The target is a 5-formyltetrahydrofolate cyclo-ligase from Desulfonatronum, or possibly one domain of it. The site combines an arginine-rich helix near the N terminus with a neighbouring patch, mostly loops, where hydrophobic side chains lie beside a glutamate. The binder is a nanobody. Every structure and every effect on binding described here is computed, and nothing has been measured.

Target sequence: MDKAALRRGLRVRREASAAAPAVHELIHHQVRGLPEWARILGGSRTVLVYLPLPGEVDTWPLIRELWGRGARTLAPCCCPERSGEMDFLEFQSADELVPGRYDILEPDRQICRLCAPRDADAVLVPALAFDRDGYRLGFGGGYYDRLLSRLDPHILAIGLTFHDTLLDRLPREAHDQPVRVVCTERETIRPQR

Starting nanobody: QVKLQESGGGLVQPGGSLRLSCASSVPISSFDVNGWYRQAPGKQRELVAGISAEGFTVYADSVKGRFTISRDDAKNTVFLQMNSLTTEDTAVYYCNAETYVGRIETRYWGQGTQVTVSS

In silico complex, binder last:
Amino acid sequence: MDKAALRRGLRVRREASAAAPAVHELIHHQVRGLPEWARILGGSRTVLVYLPLPGEVDTWPLIRELWGRGARTLAPCCCPERSGEMDFLEFQSADELVPGRYDILEPDRQICRLCAPRDADAVLVPALAFDRDGYRLGFGGGYYDRLLSRLDPHILAIGLTFHDTLLDRLPREAHDQPVRVVCTERETIRPQR
Amino acid sequence: QVKLQESGGGLVQPGGSLRLSCASSVPISSFDVNGWYRQAPGKQRELVAGISAEGFTVYADSVKGRFTISRDDAKNTVFLQMNSLTTEDTAVYYCNAETYVGRIETRYWGQGTQVTVSS
């Protein structure tokens, strides 16, 4: 399996799209077009979000919209006691974030409340790539496959990627968990109704 | 300490060619991605070309077919061959290298080399 080489190629592929604000705005429009997203905004709902790093789809406009509509947002922290697992903490502003492991921002455990991810209505899922069957190529830790395997199947998992990193088919392993929806700047894909 | 040094810039007439070089103080095989960016006066720095360790490439639309990025691991050097230059290509060109640990990106930049296309 040459996933490391595939990851390096995908990092090159995404560079121009990731640097273009208009591309991210089009992805946000695709998310906002989901009937499920409208229901989240219309009620007191909870969304698991990721805090975007350079090269990833920018979730901040979606996070701010959720806050403006009274939705709760949970962001991940790596669990130091359980390798490959994430805790989720509720946060209400960027001021509640601190540098964590590897200087990645995460909610401050001293002020933010630990929450069960199973209570979420949706999860925004990052990756280097998705395929048209909803499988993803992540960053090698297996965090989102483990998360998705523990969530209620009815929770809306939304994969966010660029058109240039949406592939026809990715290498798969038996434990890999697909998302139900993938949004790019050009299309929304629903691999399994 | 990673150091990147560009060379090969200068003044060239429209239609001409230049070859930029980026020498690295460490083996370029230690980087995940290498690239060239440019910044014209009053504009934001923009990607020109990128190359992975395995040779996958990307080009900005404005340079496709005219520019070629390449790497020579034995010389620890990344190149940008620029053909059919126009005045729109006038900019400072920066060499770039990237490493990743999981999601974490670290970028290294050269000092830049001026390319001026003028009749």
């Amino acid at each position: 399996m040459d996933k490391a080489a595939l990851r390096r190629g995908l990092r090159v592929r995404r560079e121009a799209s990731a640097a273009a604000p208009a591309v991210h705005e089009l992805i946000h429009h695709q998310v906002r077009g989901l009937p499920e997203w409208a229901r989240i905004l219309g009620g007191s709902r909870t969304v698991l979000v990721y805090l975007p790093l350079p090269g990833e789809v920018d979730t901040w406009p979606l996070i701010r919209e959720l806050w403006g509509r009274g939705a709760r947002t949970l962001a991940p922290c790596c669990c130091p006691e359980r390798s490959g697992e994430m805790d989720f903490l509720e946060f209400q502003s960027a001021d509640e974030l601190v540098p964590g492991r590897y200087d990645i921002l995460e909610p401050d455990r001293q002020i933010c409340r630990l929450c069960a991810p199973r209570d979420a209505d949706a999860v925004l899922v990052p990756a280097l790539a998705f395929d048209r069957d909803g499988y993803r190529l992540g960053f090698g830790g297996g965090y989102y496959d483990r998360l998705l395997s523990r969530l209620d199947p009815h929770i809306l998992a939304i994969g966010l990627t660029f058109h240039d990193t949406l592939l026809d088919r990715l290498p798969r392993e038996a434990h890999d968990q697909p998302v139900r929806v993938v949004c790019t700047e050009r299309e929304t894909i629903r691999p399994q109704r | 300490q990673v150091k990147l040094q560009e060379s090969g810039g200068g003044l060239v007439q429209p239609g001409g060619s230049l070859r930029l070089s980026c020498a690295s103080s460490v083996p370029i095989s230690s980087f995940d991605v290498n690239g060239w960016y440019r910044q014209a006066p009053g504009k934001q720095r923009e990607l020109v070309a990128g190359i992975s360790a395995e040779g996958f490439t990307v080009y900005a639309d404005s340079v496709k077919g005219r520019f070629t990025i390449s790497r020579d691991d034995a010389k620890n050097t990344v190149f940008l061959q620029m053909n059919s230059l126009t005045t729109e290509d006038t900019a400072v060109y920066y060499c770039n290298a990237e490493t990743y640990v999981g999601r974490i990106e670290t970028r290294y930049w050269g000092q830049g080399t001026q390319v001026t296309v003028s009749s």

Residues are numbered sequentially along each chain, not by an antibody scheme. On the target, the helical part of the site runs from A5 to A16, and the patch includes L51, L53, P54, E56, Y102, I104 and F139. The nanobody meets the helix with CDR1, CDR2 and some framework residues, while CDR3 spans both helix and patch. All mutations are in the nanobody. Each mutant is built from and compared with the incumbent, the best design so far.

The first mutant, I104W in CDR3, is a poorer predicted binder than the starting design. The nanobody's isoleucine rests against the target's Y102 and I104. Tryptophan keeps these partners and reaches target D103, while the nanobody's V101 comes up against target Y102. More contact is evidently no guarantee of a better fit, and the bulky indole may be awkward to accommodate here.

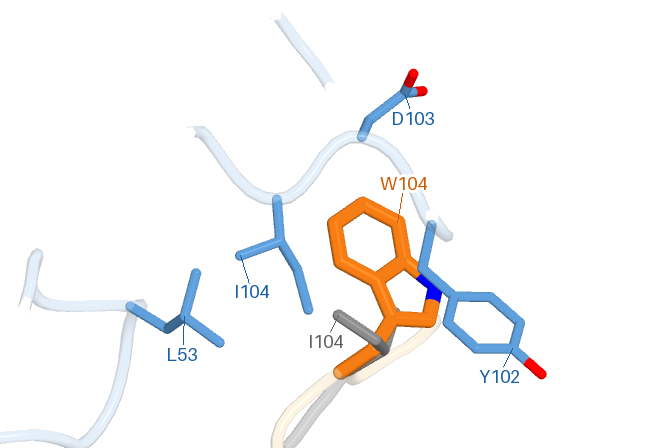
I104W beside target Y102, D103 and I104, with the old side chain in gray, the new one in orange and target residues in blue. Only one of the repeated predictions is pictured each time, with dashes for its possible hydrogen bonds; the description keeps to bonds found in a majority of the models.

D32N in CDR1, paired with Y100S in CDR3, makes the nanobody less likely to bind, by the model. Asparagine still lies against target R8 but lacks the charge for aspartate's salt bridge. Serine replaces the tyrosine's packing against target R11 with a hydrogen bond, and the nanobody's E105 gains salt bridges to target R11 and R14. These new polar links apparently do not make up for what is lost, though either mutation could be responsible.

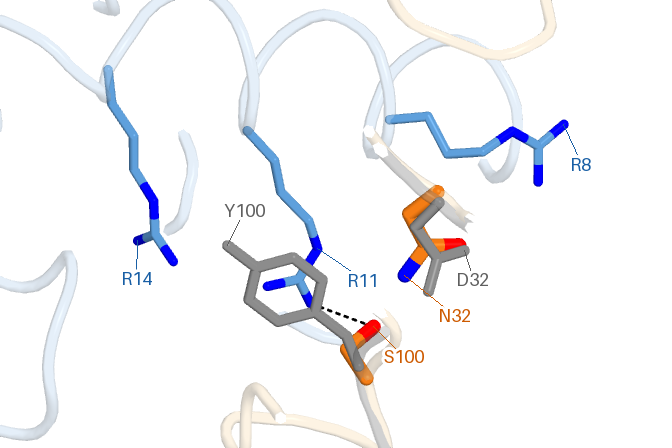
D32N and Y100S with target R8, R11 and R14.

With V58T in CDR2, the nanobody is a better predicted binder, and this mutant becomes the incumbent. Valine and threonine have similar branched shapes, and both sit against target V12. A hydroxyl might suit a partly exposed position, but the contacts do not explain the gain.

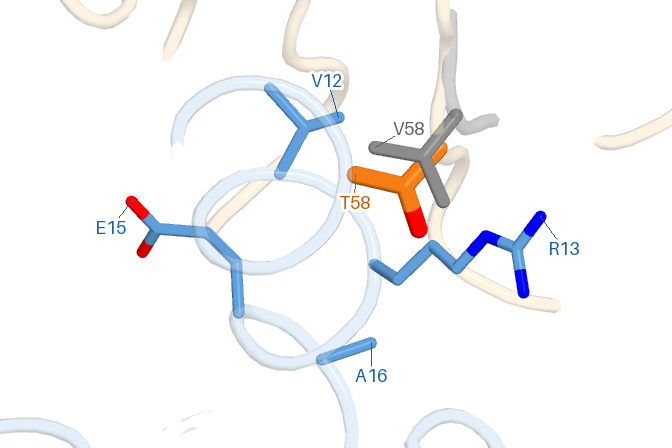
V58T near target V12, R13, E15 and A16.

D32S, in CDR1, is far less likely to bind, by the model. In the incumbent, the aspartate leans on target R8, placing a negative charge by the basic helix. Serine is shorter and neutral, so it may complement the arginine poorly. The mutant cannot be placed on the target with any confidence, however, so there are no new contacts to check that idea against.

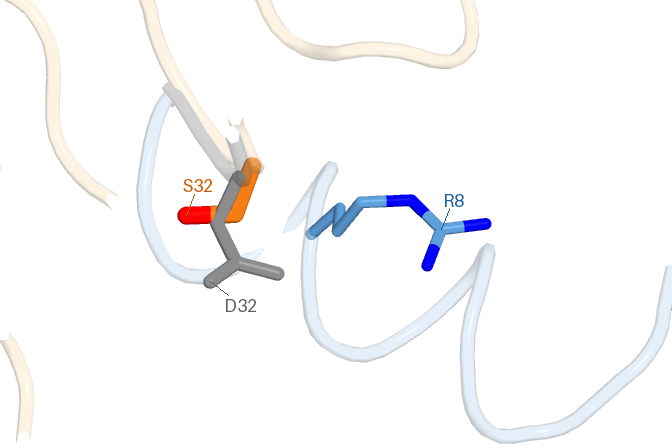
D32S, with the mutant laid onto the incumbent's pose, beside target R8.

The CDR3 mutation E105Q yields a better predicted binder and is carried forward alongside T58. The glutamate sits close to target E15, pairing negative with negative. Glutamine is about the same size but neutral, and it only grazes target P54. With so little new contact, the benefit probably comes from relieving repulsion.

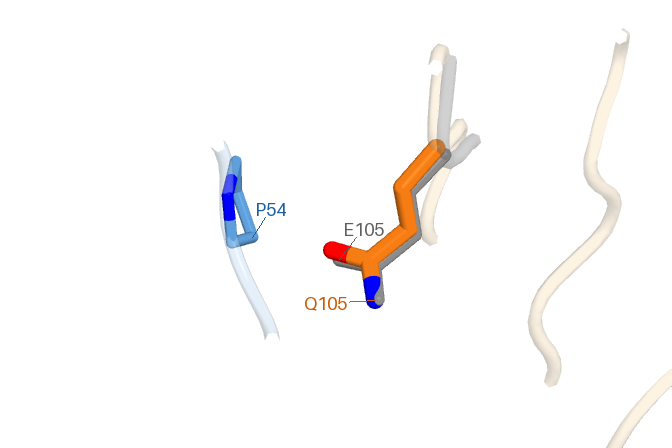
E105Q next to target P54.

Combining R103Y and Q105G, both in CDR3, gives a much poorer predicted binder. The nanobody's R103 does several jobs in the patch: it lies along target L53 and F139, hydrogen-bonds to the backbone of L51 and forms a salt bridge with E56. Tyrosine keeps the hydrophobic contacts and adds target I104, but loses both polar links. Glycine gives up the light touch on target P54 and may loosen the loop. Elsewhere, the nanobody's D32 gains a salt bridge to target R8, and its V33 leaves target R11. Losing the arginine's anchoring is a plausible cause, although the glycine could contribute.

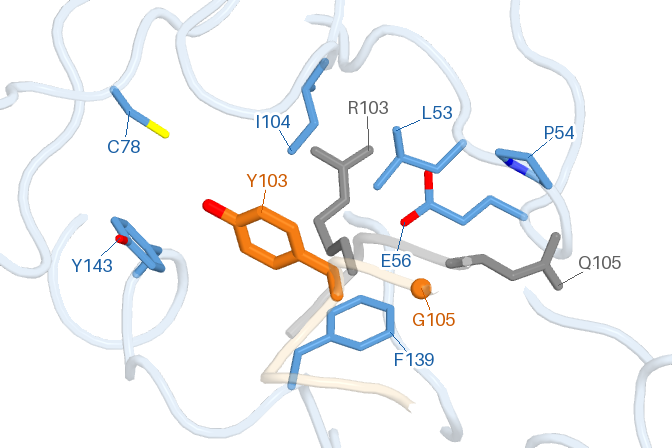
R103Y and Q105G among target L53, P54, E56, I104 and F139.

I104V leaves the nanobody about as likely to bind, by the model, and the incumbent stays. Valine is one carbon smaller than isoleucine and still meets the target's Y102 and I104. Taken with the tryptophan mutant, this suggests that a compact, branched hydrophobic side chain is enough at this CDR3 position.

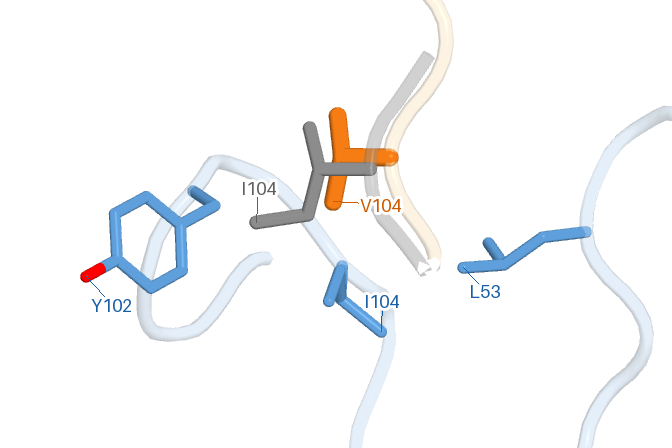
I104V with target L53, Y102 and I104.

The mutant carrying E98Y and Y100L in CDR3 is a far poorer predicted binder. Locally, the changes look reasonable. The nanobody's E98 lies near the like-charged target E15, and tyrosine replaces that pairing with a hydrogen bond and packing. Leucine at 100 still contacts target R11, as the tyrosine did. The contacts offer no clear explanation, and this mutant alone cannot separate the two mutations.

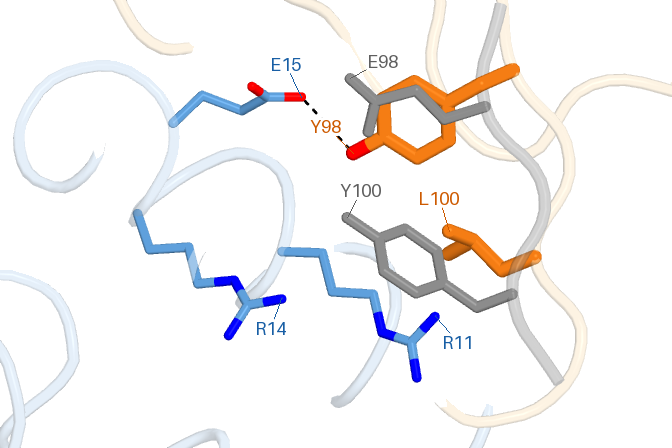
E98Y and Y100L facing target R11, R14 and E15.

Y100L on its own is also much less likely to bind, by the model. Here the leucine holds no consistent contact with the target, and the nanobody's G102 loses its backbone hydrogen bond to target R11. New links, from the nanobody's D32 to target R8 and from Q105 to target R11, apparently fail to compensate. A flat aromatic ring is a good partner for an arginine, and the tyrosine may also help position the loop. Since Y100L suffices for a large predicted loss, the previous result need not be blamed on E98Y.

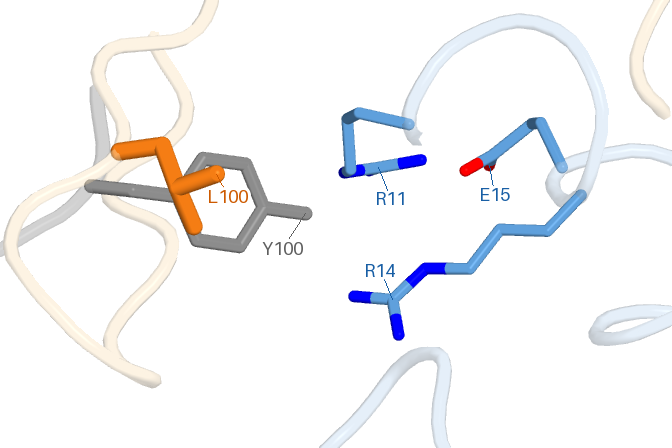
Y100L facing target R11, R14 and E15.

In CDR1, V33L produces a much poorer predicted binder. The incumbent's valine nestles against both R11 and V12 of the target, whereas leucine retains only V12. Both side chains are hydrophobic, so shape is the likely issue. Leucine is longer and branches farther from the backbone, which may fit badly this close to the helix.

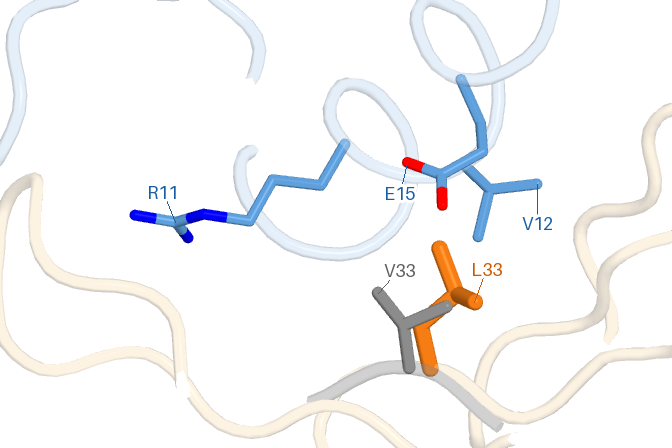
V33L against target R11, V12 and E15.

When N34M in CDR1 is joined with Y100G in CDR3, the nanobody is far less likely to bind, by the model. Neither asparagine nor methionine at 34 engages the target consistently. Glycine at 100 removes the side chain that lay against target R11, while the nanobody's S52 picks up a contact with target V12. The result fits the earlier cost of losing the tyrosine, but an effect of methionine within the nanobody cannot be excluded.

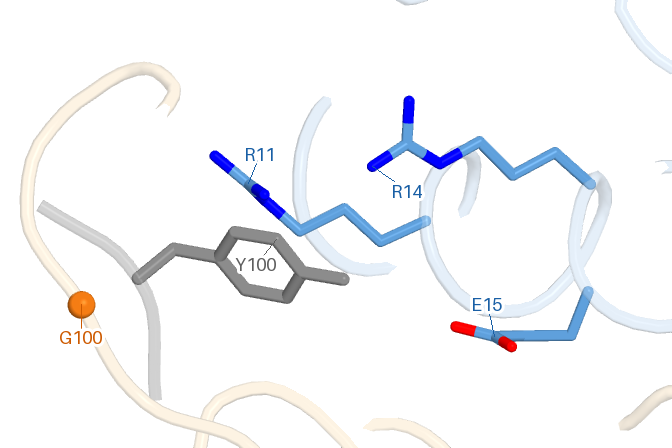
Y100G near target R11, R14 and E15.

Y100Q, too, is a far poorer predicted binder. Glutamine seems well connected: it keeps the packing against target R11, adds a hydrogen bond to it and reaches target F139. The nanobody's D32 also forms a salt bridge with that arginine. Yet, as with leucine alone, the nanobody's G102 loses its backbone hydrogen bond to target R11. The tyrosine may hold the arginine and CDR3 in an arrangement that a flexible polar side chain cannot maintain.

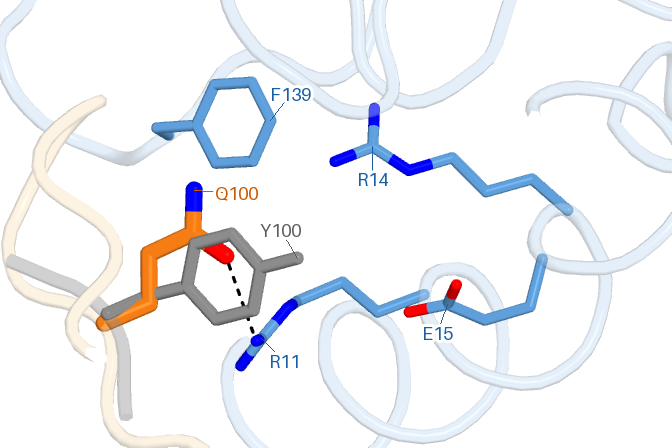
Y100Q with target R11, R14, E15 and F139.

The CDR2 pair I51N and E54L is much less likely to bind, by the model. Position 51 only brushes target V12, before and after. Leucine at 54 contacts target A5 and R8 but cannot form the glutamate's salt bridge with R8. The nanobody's D32 also slips off that arginine, while its V33 gains a contact with target E15. Losing the charge pair may be costly, but position 51 usually faces into a nanobody's core, so asparagine could also unsettle the fold.

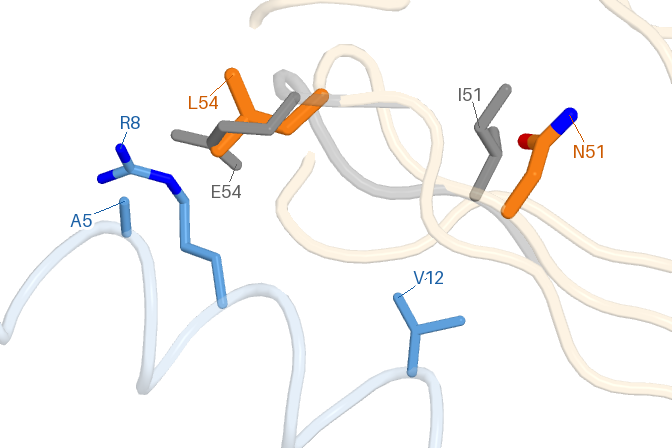
I51N and E54L near target A5, R8 and V12.

F56V with T58V, also in CDR2, gives a better predicted binder, and this mutant takes over as the incumbent. The second mutation restores the starting residue at 58, which stays against target V12. Valine at 56 covers the same target residues as phenylalanine: G9, V12 and R13. A smaller side chain may settle more easily onto the helix there, but the unchanged partners do not reveal the cause. Threonine was favored at 58 while F56 was present, so the neighbouring positions may influence each other, and the credit belongs to the pair.

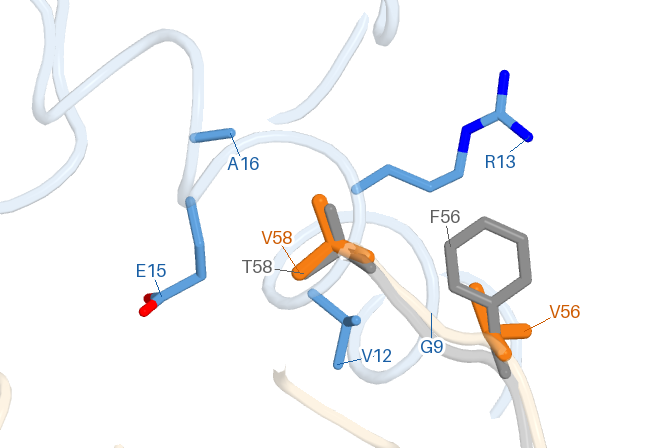
F56V and T58V along target G9, V12, R13, E15 and A16.

R103K in CDR3 is less likely to bind, by the model, despite keeping the positive charge. Lysine still lies along target L53 and F139, but it makes neither the hydrogen bond to the L51 backbone nor the salt bridge to E56. Arginine's broad guanidinium group can donate hydrogen bonds to separate partners at once, so geometry appears to matter here as well as charge.

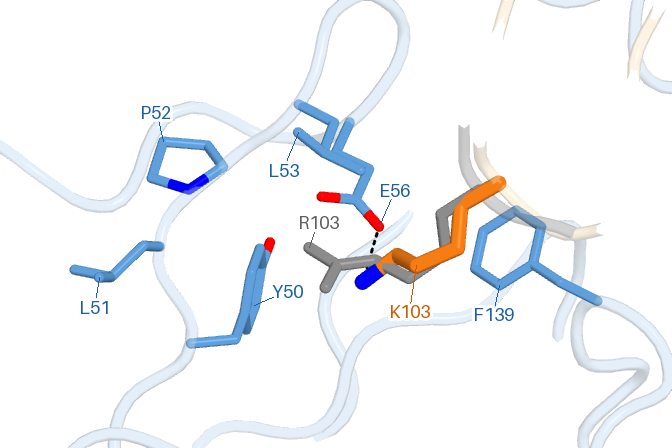
R103K among target L51, L53, E56 and F139.

A much poorer predicted binder results from Y100W and R107D together in CDR3. In the current incumbent, Y100 both rests on target R11 and hydrogen-bonds to target R14. Tryptophan preserves only the first of these, and the nanobody's V33 loses touch with target R11. At 107, an arginine that just reaches target E15 becomes an aspartate with no lasting contact, adding negative charge in that glutamate's neighbourhood. Either change could hurt, so the mutant does not settle whether another aromatic residue could serve at 100.

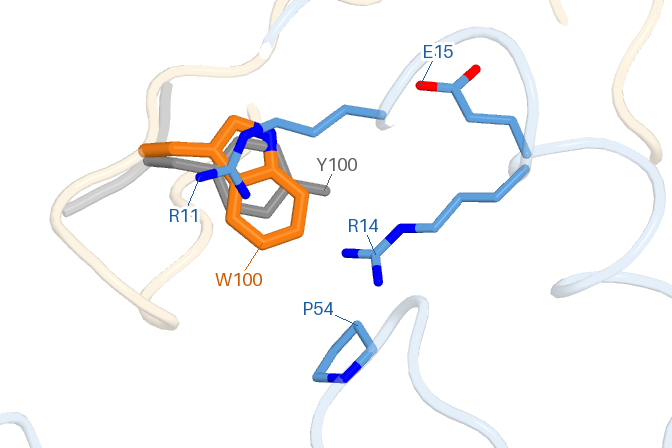
Y100W with target R11, R14, E15 and P54.

With R103L and R107K, both in CDR3, the nanobody is far less likely to bind, by the model. Leucine at 103 meets target L53, I104 and F139 but has no polar group for the L51 backbone or E56. Lysine at 107 loses the arginine's slight contact with target E15, and the nanobody's V56 comes away from target V12. The mutations are not separated, but the result echoes the tyrosine and lysine mutants at 103, where hydrophobic contact survives and the polar links do not.

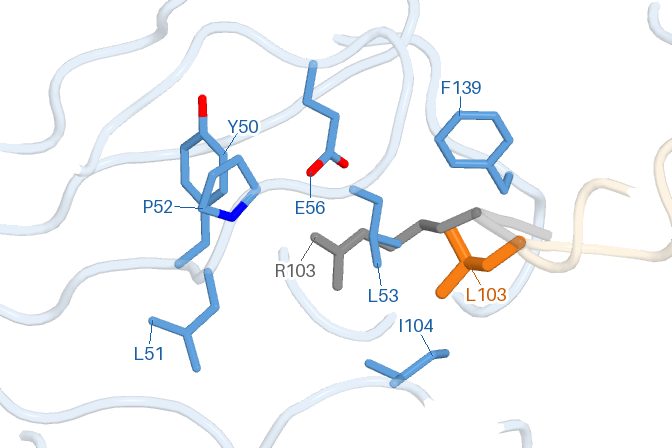
R103L among target L51, L53, E56, I104 and F139.

The best design overall is therefore the incumbent established by F56V and T58V. Because position 58 has returned to valine, it differs from the start only by F56V and E105Q. It is a far better predicted binder than the starting nanobody, and its interface is modelled with confidence.

Final nanobody: QVKLQESGGGLVQPGGSLRLSCASSVPISSFDVNGWYRQAPGKQRELVAGISAEGVTVYADSVKGRFTISRDDAKNTVFLQMNSLTTEDTAVYYCNAETYVGRIQTRYWGQGTQVTVSS

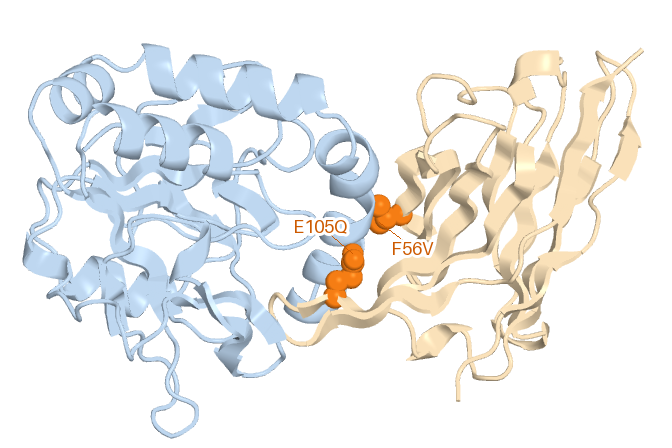
The whole final complex, with the target in pale blue, the nanobody in pale orange and the side chains that differ from the start as orange spheres.

For this target, the predictions favor a binder that grips the helix and anchors CDR3 in the adjoining patch. Tyrosine is preferred at nanobody position 100, where it lies against target R11 and hydrogen-bonds to R14, with the nanobody's G102 backbone also engaging R11. Arginine is preferred at 103, where it lies along target L53 and F139 while reaching E56 and the L51 backbone. Near target R8, the predictions favor keeping the acidic D32 and E54, although the evidence for E54 comes only from a double mutant.

Compact side chains suit the hydrophobic contacts: valine at 33 and the valine pair at 56 and 58 around target V12, and isoleucine or valine at 104 against the target's Y102 and I104. At 105, near target E15, neutral glutamine is favored over glutamate. The predictions argue against extra bulk at 33 or 104, against shrinking D32 to serine, and against giving up Y100 or R103, even for a replacement that makes new contacts.